# Reading a binder interface on a DUF427 domain, one edit at a time

The binder covers a patch of strands and loops rich in aromatic rings. Tyr26, Tyr54 and Trp69 sit on the strands, and Trp48, Tyr71 and Trp88 on the loops. Among them lie Thr44, Thr45, Cys46 and Ala52, along with a few charges: Glu22, Lys49, Lys75 and Glu76. The patch belongs to a DUF427 domain-containing protein from the rotifer *Rotaria socialis*.

The binder is an 88-residue helical minibinder. Its helix 1, helix 2 and the start of helix 5, with the loops beside them, face the target. Each mutant below carries one or more edits to the template, the best design so far. Structures and outcomes alike are computed, not measured: each effect is judged from a modelled complex and how favorable its interface looks.

Target sequence: MTKTAIWNGQILAESDKTVVVENNHYFPADSIKKEFFQDSNTHTTCGWKGVASYYTIVVDGKENKDAAWYYPNTKEAANNIKGYIAFWKGVKIQ

Starting binder, the first template: QQQQQALQAQAAAAGGNLTEAFIMEILRQQMREIYRREGQKQGQGAQAAQNLGQNPELNRRAREKLPPDEHELLEKVLREERRRHRAQ

## 1. L66T and E70I

What happens when binder Leu66, in the loop before helix 5, becomes Thr, and Glu70, on helix 5, becomes Ile? The double mutant is predicted to destabilize the complex severely, so the template stays. Leu66 only grazes target Thr44, Thr45 and Tyr54. Glu70 does more: it forms a salt bridge with Lys49 and lies against Cys46, though it also sits near the like-charged Glu22. The mutant's modelled pose is too uncertain to read new contacts. Ile cannot form a salt bridge, which may contribute, but the two edits are not separated.

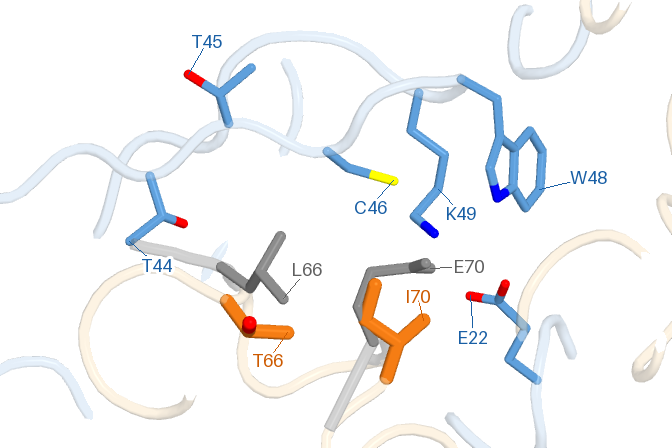
Close-up of E70I and L66T, with the old side chains in gray, the new ones in orange and target residues, including Glu22, Thr44, Thr45 and Lys49, in blue. Only one of the repeated predictions is pictured each time, with dashes for its possible hydrogen bonds; the description keeps to bonds found in a majority of the models.

## 2. Q8N, P67K and E70R

Can the interface take Asn for Gln8 on helix 1, Lys for Pro67 in the loop before helix 5, and Arg for Glu70? This mutant is expected to reduce affinity drastically, and the template is kept. Gln8 hydrogen-bonds to the backbone of target Gly47 and to Lys75, while Pro67 rests on Thr44, Thr45, Cys46 and Ala52. No reliable pose shows what replaces these contacts. One likely problem is charge, since Arg70 would put a positive group where Glu70 had met the positive Lys49. The blame still cannot be divided among three edits.

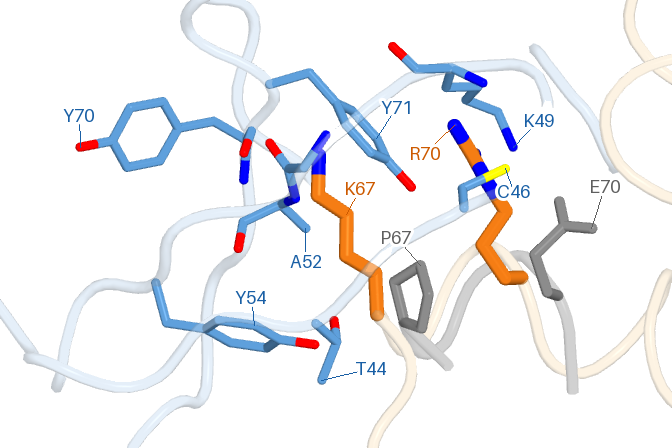
Close-up of P67K and E70R, laid onto the earlier design's pose, with target residues including Thr44, Cys46, Lys49 and Ala52.

## 3. Q8Y and I23L

Could Tyr serve at position 8, with Leu in place of Ile23 on helix 2? The pair is predicted to bind about as tightly as the template, which is not replaced. Tyr8 gives up both of Gln8's hydrogen bonds, to the Gly47 backbone and to Lys75, but now lies against target Gly47. Leu23 keeps Ile23's contact with Trp48, as might be expected of a side chain equally greasy and equal in size. The new contact at Gly47 may offset the lost hydrogen bonds.

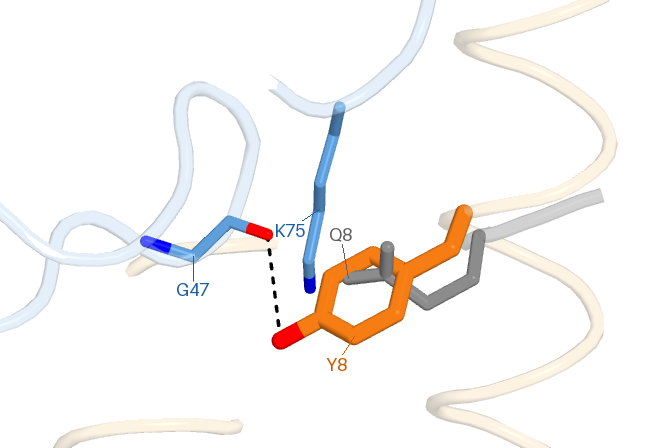
Close-up of Q8Y, with target residues Gly47 and Lys75.

## 4. G16V and D69N

What if Gly16, in the loop after helix 1, gains a side chain as Val, while Asp69 on helix 5 becomes Asn? The mutant is predicted to destabilize the complex severely, and the template carries on unchanged. Gly16 makes only light contact with target Ala77. Asp69 is much busier, with a salt bridge to Lys49, hydrogen bonds to Tyr26, Trp69 and Tyr71, and a place against the last two rings. Asn is close to Asp in size but uncharged, so it cannot keep the salt bridge. Whether that loss or the added bulk at position 16 matters more is unclear, and the pose is too uncertain to help.

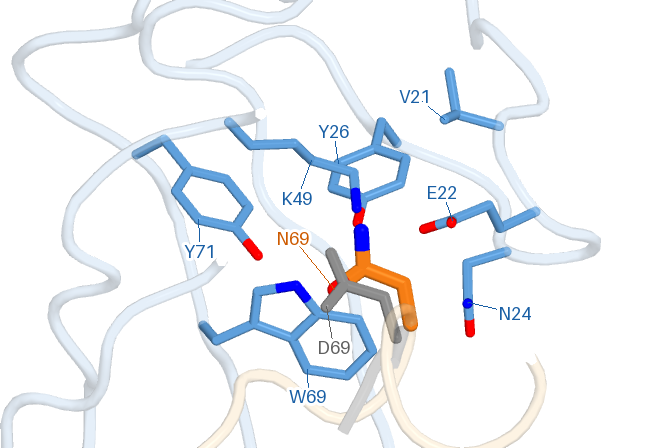
Close-up of D69N, laid onto the earlier design's pose, with target residues including Glu22, Tyr26, Lys49, Trp69 and Tyr71.

## 5. G15K, P68K and D69W

How does the site respond to Lys at Gly15, Lys at Pro68 and Trp at Asp69? Affinity is expected to fall drastically, so the template remains. Gly15, in the loop after helix 1, only brushes target Ala77. Pro68 opens helix 5 and nestles among three aromatic residues, Tyr54, Trp69 and Trp88. Asp69 holds the polar network described above. No trustworthy pose exists for the mutant, but swapping a compact nonpolar Pro for a long charged Lys probably suits that aromatic setting poorly. The large Trp69 on the binder may be just as much at fault.

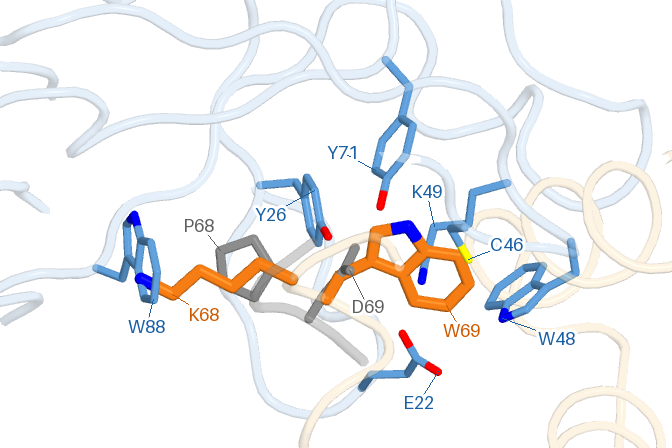
Close-up of D69W and P68K, laid onto the earlier design's pose, with target residues including Glu22, Tyr26, Lys49, Tyr71 and Trp88.

## 6. I23R

What does a positive charge do at position 23, on helix 2? Arg23 is predicted to stabilize the complex, and I23R joins the template. Ile23 touched only target Trp48. Arg23 keeps that contact, reaches Glu22 as well and forms a salt bridge with it. Elsewhere, binder Glu70 loses its salt bridge with Lys49. The likely gain is from opposite charges meeting at Glu22, an acidic residue that until now had only acidic binder side chains nearby.

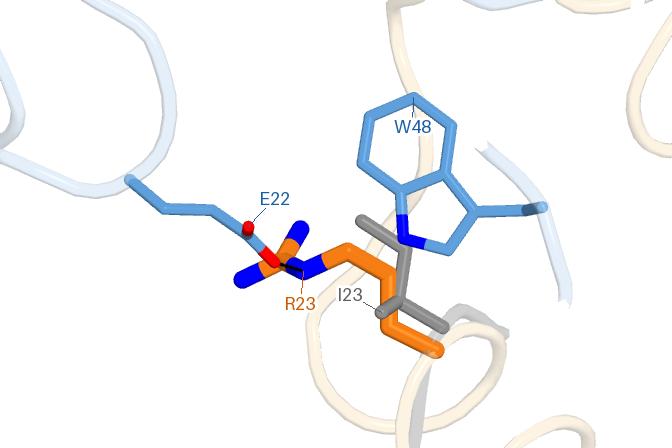
Close-up of I23R, with target residues Glu22 and Trp48.

## 7. L18V

Is Val large enough at position 18, in the loop leading into helix 2? This mutant is predicted to bind more weakly, and the template keeps Leu18. Both side chains lie against target Trp48, so the kind of contact does not change. Val is one carbon smaller, however, and may cover the broad Trp ring less well.

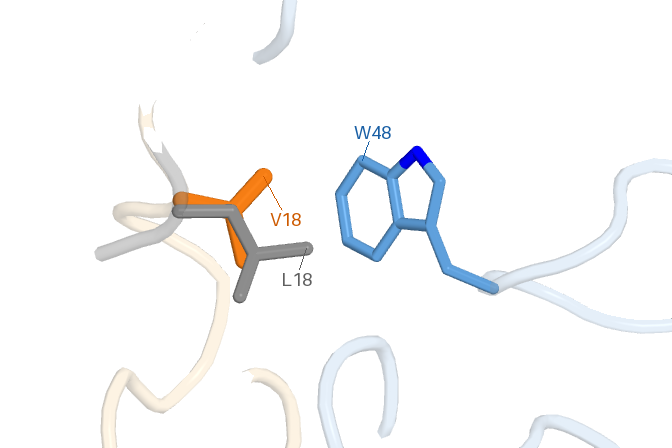
Close-up of L18V, with target residue Trp48.

## 8. D69G

What remains if the side chain of Asp69 is removed altogether? Surprisingly little changes: the mutant is expected to match the template in affinity, and the edit is not carried forward. Asp69's salt bridge with Lys49 and its hydrogen bonds to Tyr26, Trp69 and Tyr71 all vanish, leaving Gly69 with faint contacts to Glu22, Asn24 and Trp69. Meanwhile, binder Glu70 regains a salt bridge with Lys49, and Pro67 reaches Ala52 and Tyr71. These gains may make up for the loss. Removing an acid from beside Glu22 could also help.

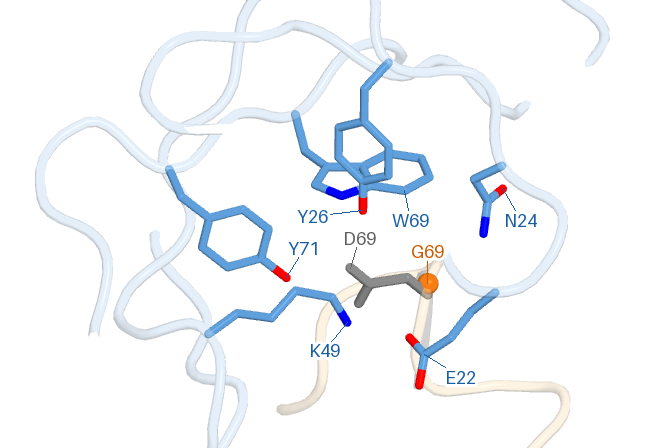
Close-up of D69G, with target residues including Glu22, Tyr26, Lys49, Trp69 and Tyr71.

## 9. R37E and E70Q

Does it help to make Glu70 neutral, as Gln, while Arg37 on helix 2 becomes Glu? The pair is predicted to bind more tightly, and both edits enter the template. Residue 37 has no steady contact with the target before or after. At position 70, Glu sat near the like-charged Glu22 and against Cys46. Gln70 keeps the Cys46 contact and hydrogen-bonds to Glu22. Losing the repulsion there is a plausible reason for the gain, though R37E was not tested apart. Gly16 also gains a backbone hydrogen bond with Ala77, and Pro67 a contact with Ala52.

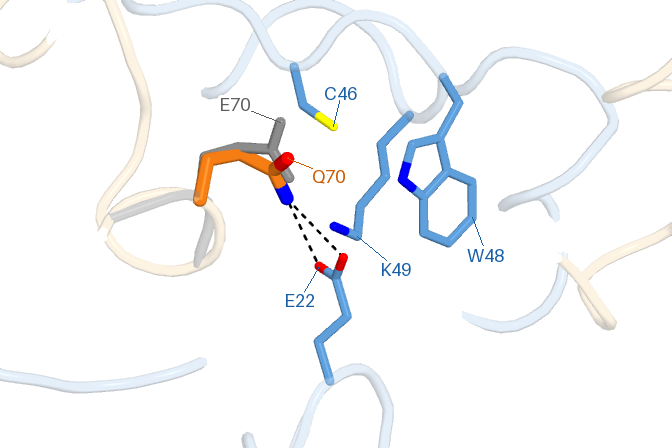
Close-up of E70Q, with target residues Glu22, Cys46, Trp48 and Lys49.

## 10. N59D

Can an edit away from the interface, Asn59 to Asp on helix 4, shift the result? Hardly: predicted binding is about the same, and the template keeps Asn59. Neither side chain has a steady contact with the target. The one recorded change is the loss of the backbone hydrogen bond between binder Gly16 and target Ala77, which seems to cost little here.

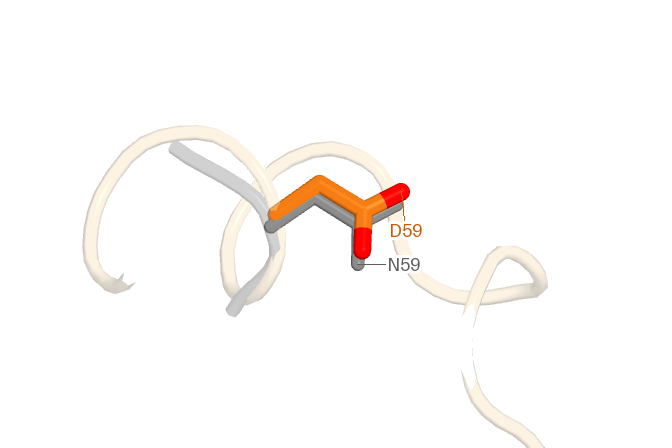
Close-up of N59D, where no target residue is close enough to be drawn.

## 11. Q8E and L18V

What if Val at position 18 is paired with Glu at position 8? The mutant is expected to hold affinity about level, so neither edit is kept. Glu8 loses Gln8's hydrogen bonds to Lys75 and the Gly47 backbone and finds no steady partner. Val18 still rests on target Trp48, but binder Ile26 loses its own contact with that ring. On contacts alone a drop would be no surprise, and they do not explain why none is predicted. L18V alone did worse in an earlier template.

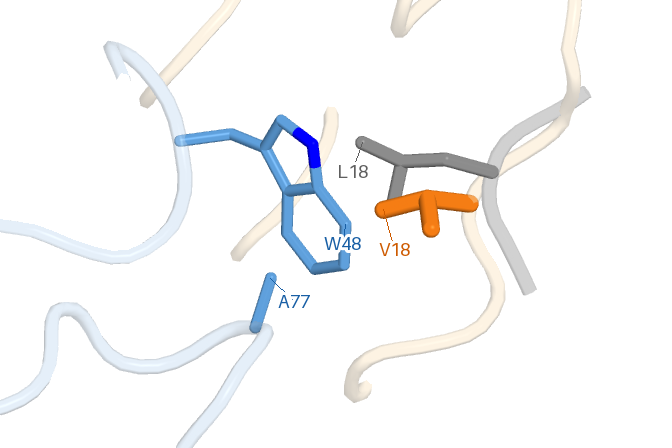
Close-up of L18V, with target residues Trp48 and Ala77.

## 12. P67N

Can a polar side chain replace Pro67, this time with no other edit? The mutant is predicted to destabilize the complex severely, and Pro67 stays in the template. Pro67 covers target Thr44, Thr45, Cys46 and Ala52. Asn67 instead hydrogen-bonds to Thr44, Tyr54 and Tyr71, pairs with Thr45 through its backbone, and touches Trp69. Nearby, Pro68 loses Tyr54, and Asp69 loses its hydrogen bond to Trp69. The new polar contacts apparently do not repay the lost nonpolar cover.

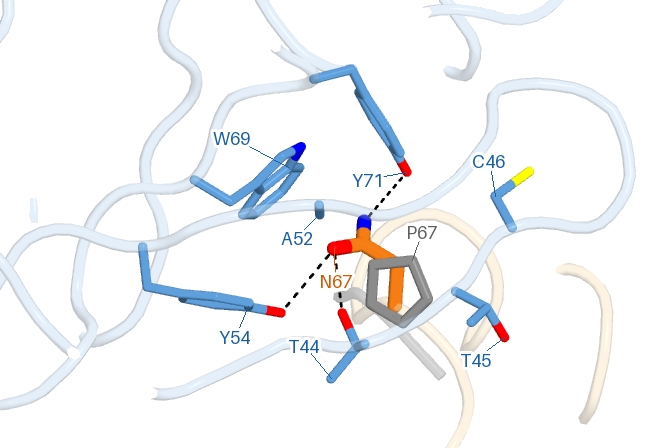
Close-up of P67N, with target residues including Thr44, Thr45, Cys46, Ala52, Tyr54 and Tyr71.

## 13. I26A and L66G

How much do two greasy side chains matter, if Ile26 on helix 2 shrinks to Ala and Leu66 to Gly? A great deal, it seems: the double mutant is expected to reduce affinity drastically, and the template keeps both residues. Ile26 lies against target Gly47 and Trp48, while Leu66 has only slight contact with Thr44, Thr45 and Tyr54. The mutant's pose cannot be trusted for contacts. Lost nonpolar bulk is the probable cause, but not which position matters more.

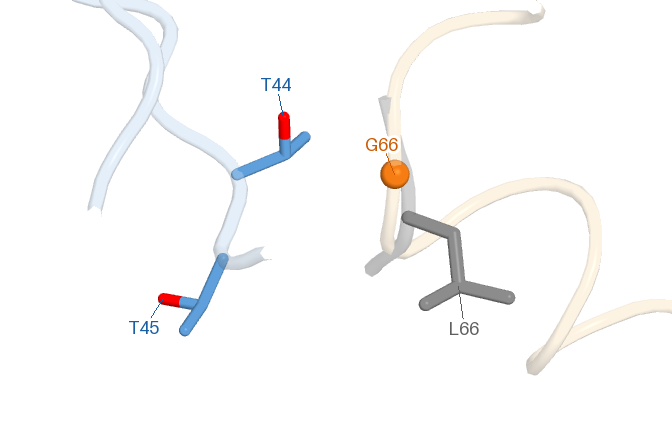
Close-up of L66G, with target residues Thr44 and Thr45.

## 14. E64D

Does shortening an acid at the edge, Glu64 to Asp on helix 4, make a difference? The complex is predicted to be about as stable as before, and the template is unchanged. Either side chain comes only marginally near target Thr44. Gly16 again loses its backbone hydrogen bond with Ala77, again with no clear penalty. With the charge kept and so little contact to lose, a flat result is reasonable.

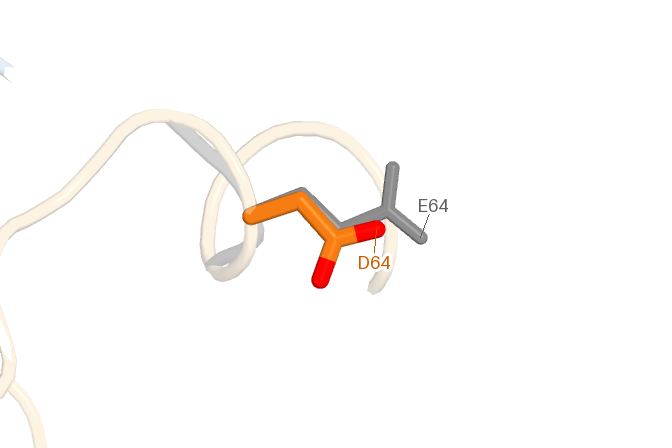
Close-up of E64D, where no target residue is close enough to be drawn.

## 15. L18I, F22L and E72A

What comes of reshaping position 18 as Ile, together with Leu for Phe22 on helix 2 and Ala for Glu72 on helix 5? This mutant is predicted to bind more tightly, and all three edits pass into the template. Ile18 holds the same contact with target Trp48 that Leu18 had, and positions 22 and 72 have no steady target contact in either version. Two contacts even disappear: the Gly16 backbone bond with Ala77, and Ile26 against Trp48. The contacts therefore do not explain the gain, and no single edit can claim it.

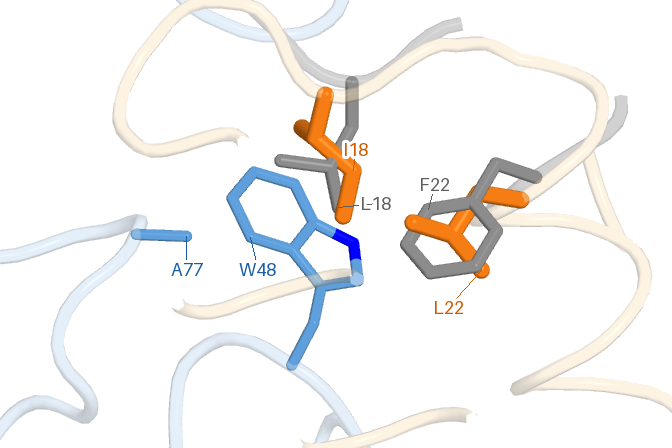
Close-up of L18I and F22L, with target residues Trp48 and Ala77.

## 16. R23Q, P67D and Q70E

What if Arg23 becomes Gln, Pro67 becomes Asp and Gln70 returns to Glu? The mutant is predicted to destabilize the complex severely, and the template keeps all three residues. Gln23 still touches target Glu22 and Trp48 but loses the salt bridge. Asp67 hydrogen-bonds to Thr44 and Tyr71, yet no longer covers Thr45 or Ala52. Glu70 regains a salt bridge with Lys49 but again sits near Glu22. The edits remove one positive charge and add two negative ones around acidic Glu22, a likely source of strain, though their shares are unknown.

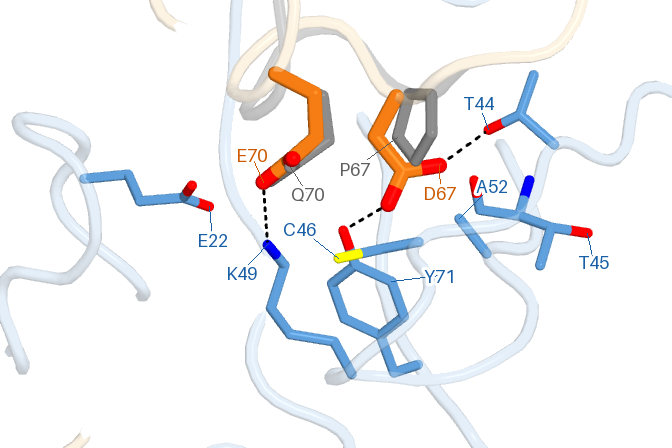
Close-up of P67D and Q70E, with target residues including Glu22, Thr44, Thr45, Lys49, Ala52 and Tyr71.

## 17. L66V

Will Val do at position 66 when nothing else changes? Predicted affinity is about the same, so the template keeps Leu66. Val66 has the same slight contacts with target Thr44, Thr45 and Tyr54, and neighboring Pro67 adds one with Tyr71. Val is a little smaller but still nonpolar, which may be why it is tolerated.

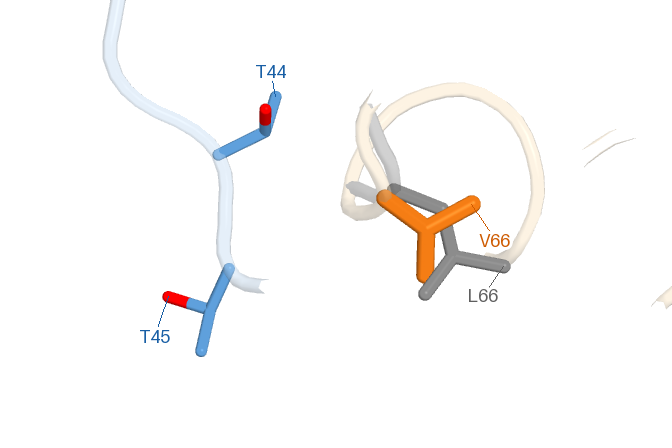
Close-up of L66V, with target residues Thr44 and Thr45.

## The best design

The best design is the template that came out of the fifteenth mutant. It differs from the starting binder by L18I, F22L, I23R, R37E, E70Q and E72A, and is predicted to bind far more tightly.

Final binder: QQQQQALQAQAAAAGGNITEALRMEILRQQMREIYREEGQKQGQGAQAAQNLGQNPELNRRAREKLPPDQHALLEKVLREERRRHRAQ

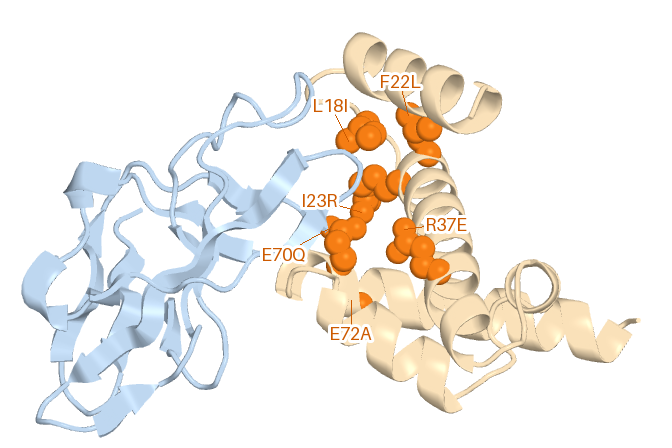
The whole final complex, with the target in pale blue, the binder in pale orange and the side chains that differ from the start as orange spheres.

## What this target wants from a binder

The predictions favor a compact, nonpolar turn into helix 5. Pro67 covers Thr44, Thr45, Cys46 and Ala52, and every polar or charged replacement fared far worse, Asn even on its own. Pro68 sits among Tyr54, Trp69 and Trp88 and is probably best left nonpolar, though Lys was tried there only alongside other edits. Position 66 accepts Leu or Val; Thr and Gly appeared only in combinations that failed badly.

Around Glu22, the predictions favor a positive or neutral partner. Arg23 is the clearest single gain, and Gln70 looks better suited than Glu, Ile or Arg, though it was never tested alone. Extra acids here are best avoided.

Trp48 wants a nonpolar side chain from position 18. Leu and Ile look safer than Val, whose results were mixed. Ile26 is worth keeping, with the caution that Ala was tried only beside L66G.

Some contacts look less essential than they appear. Asp69 makes many, yet Gly does about as well, while Asn and Trp occur only in failed combinations. Gln8 also tolerated changes in two pairings, though not in a third. A long list of hydrogen bonds, then, is no guarantee of better predicted binding: on this surface, nonpolar cover and well-matched charge seem to count for more.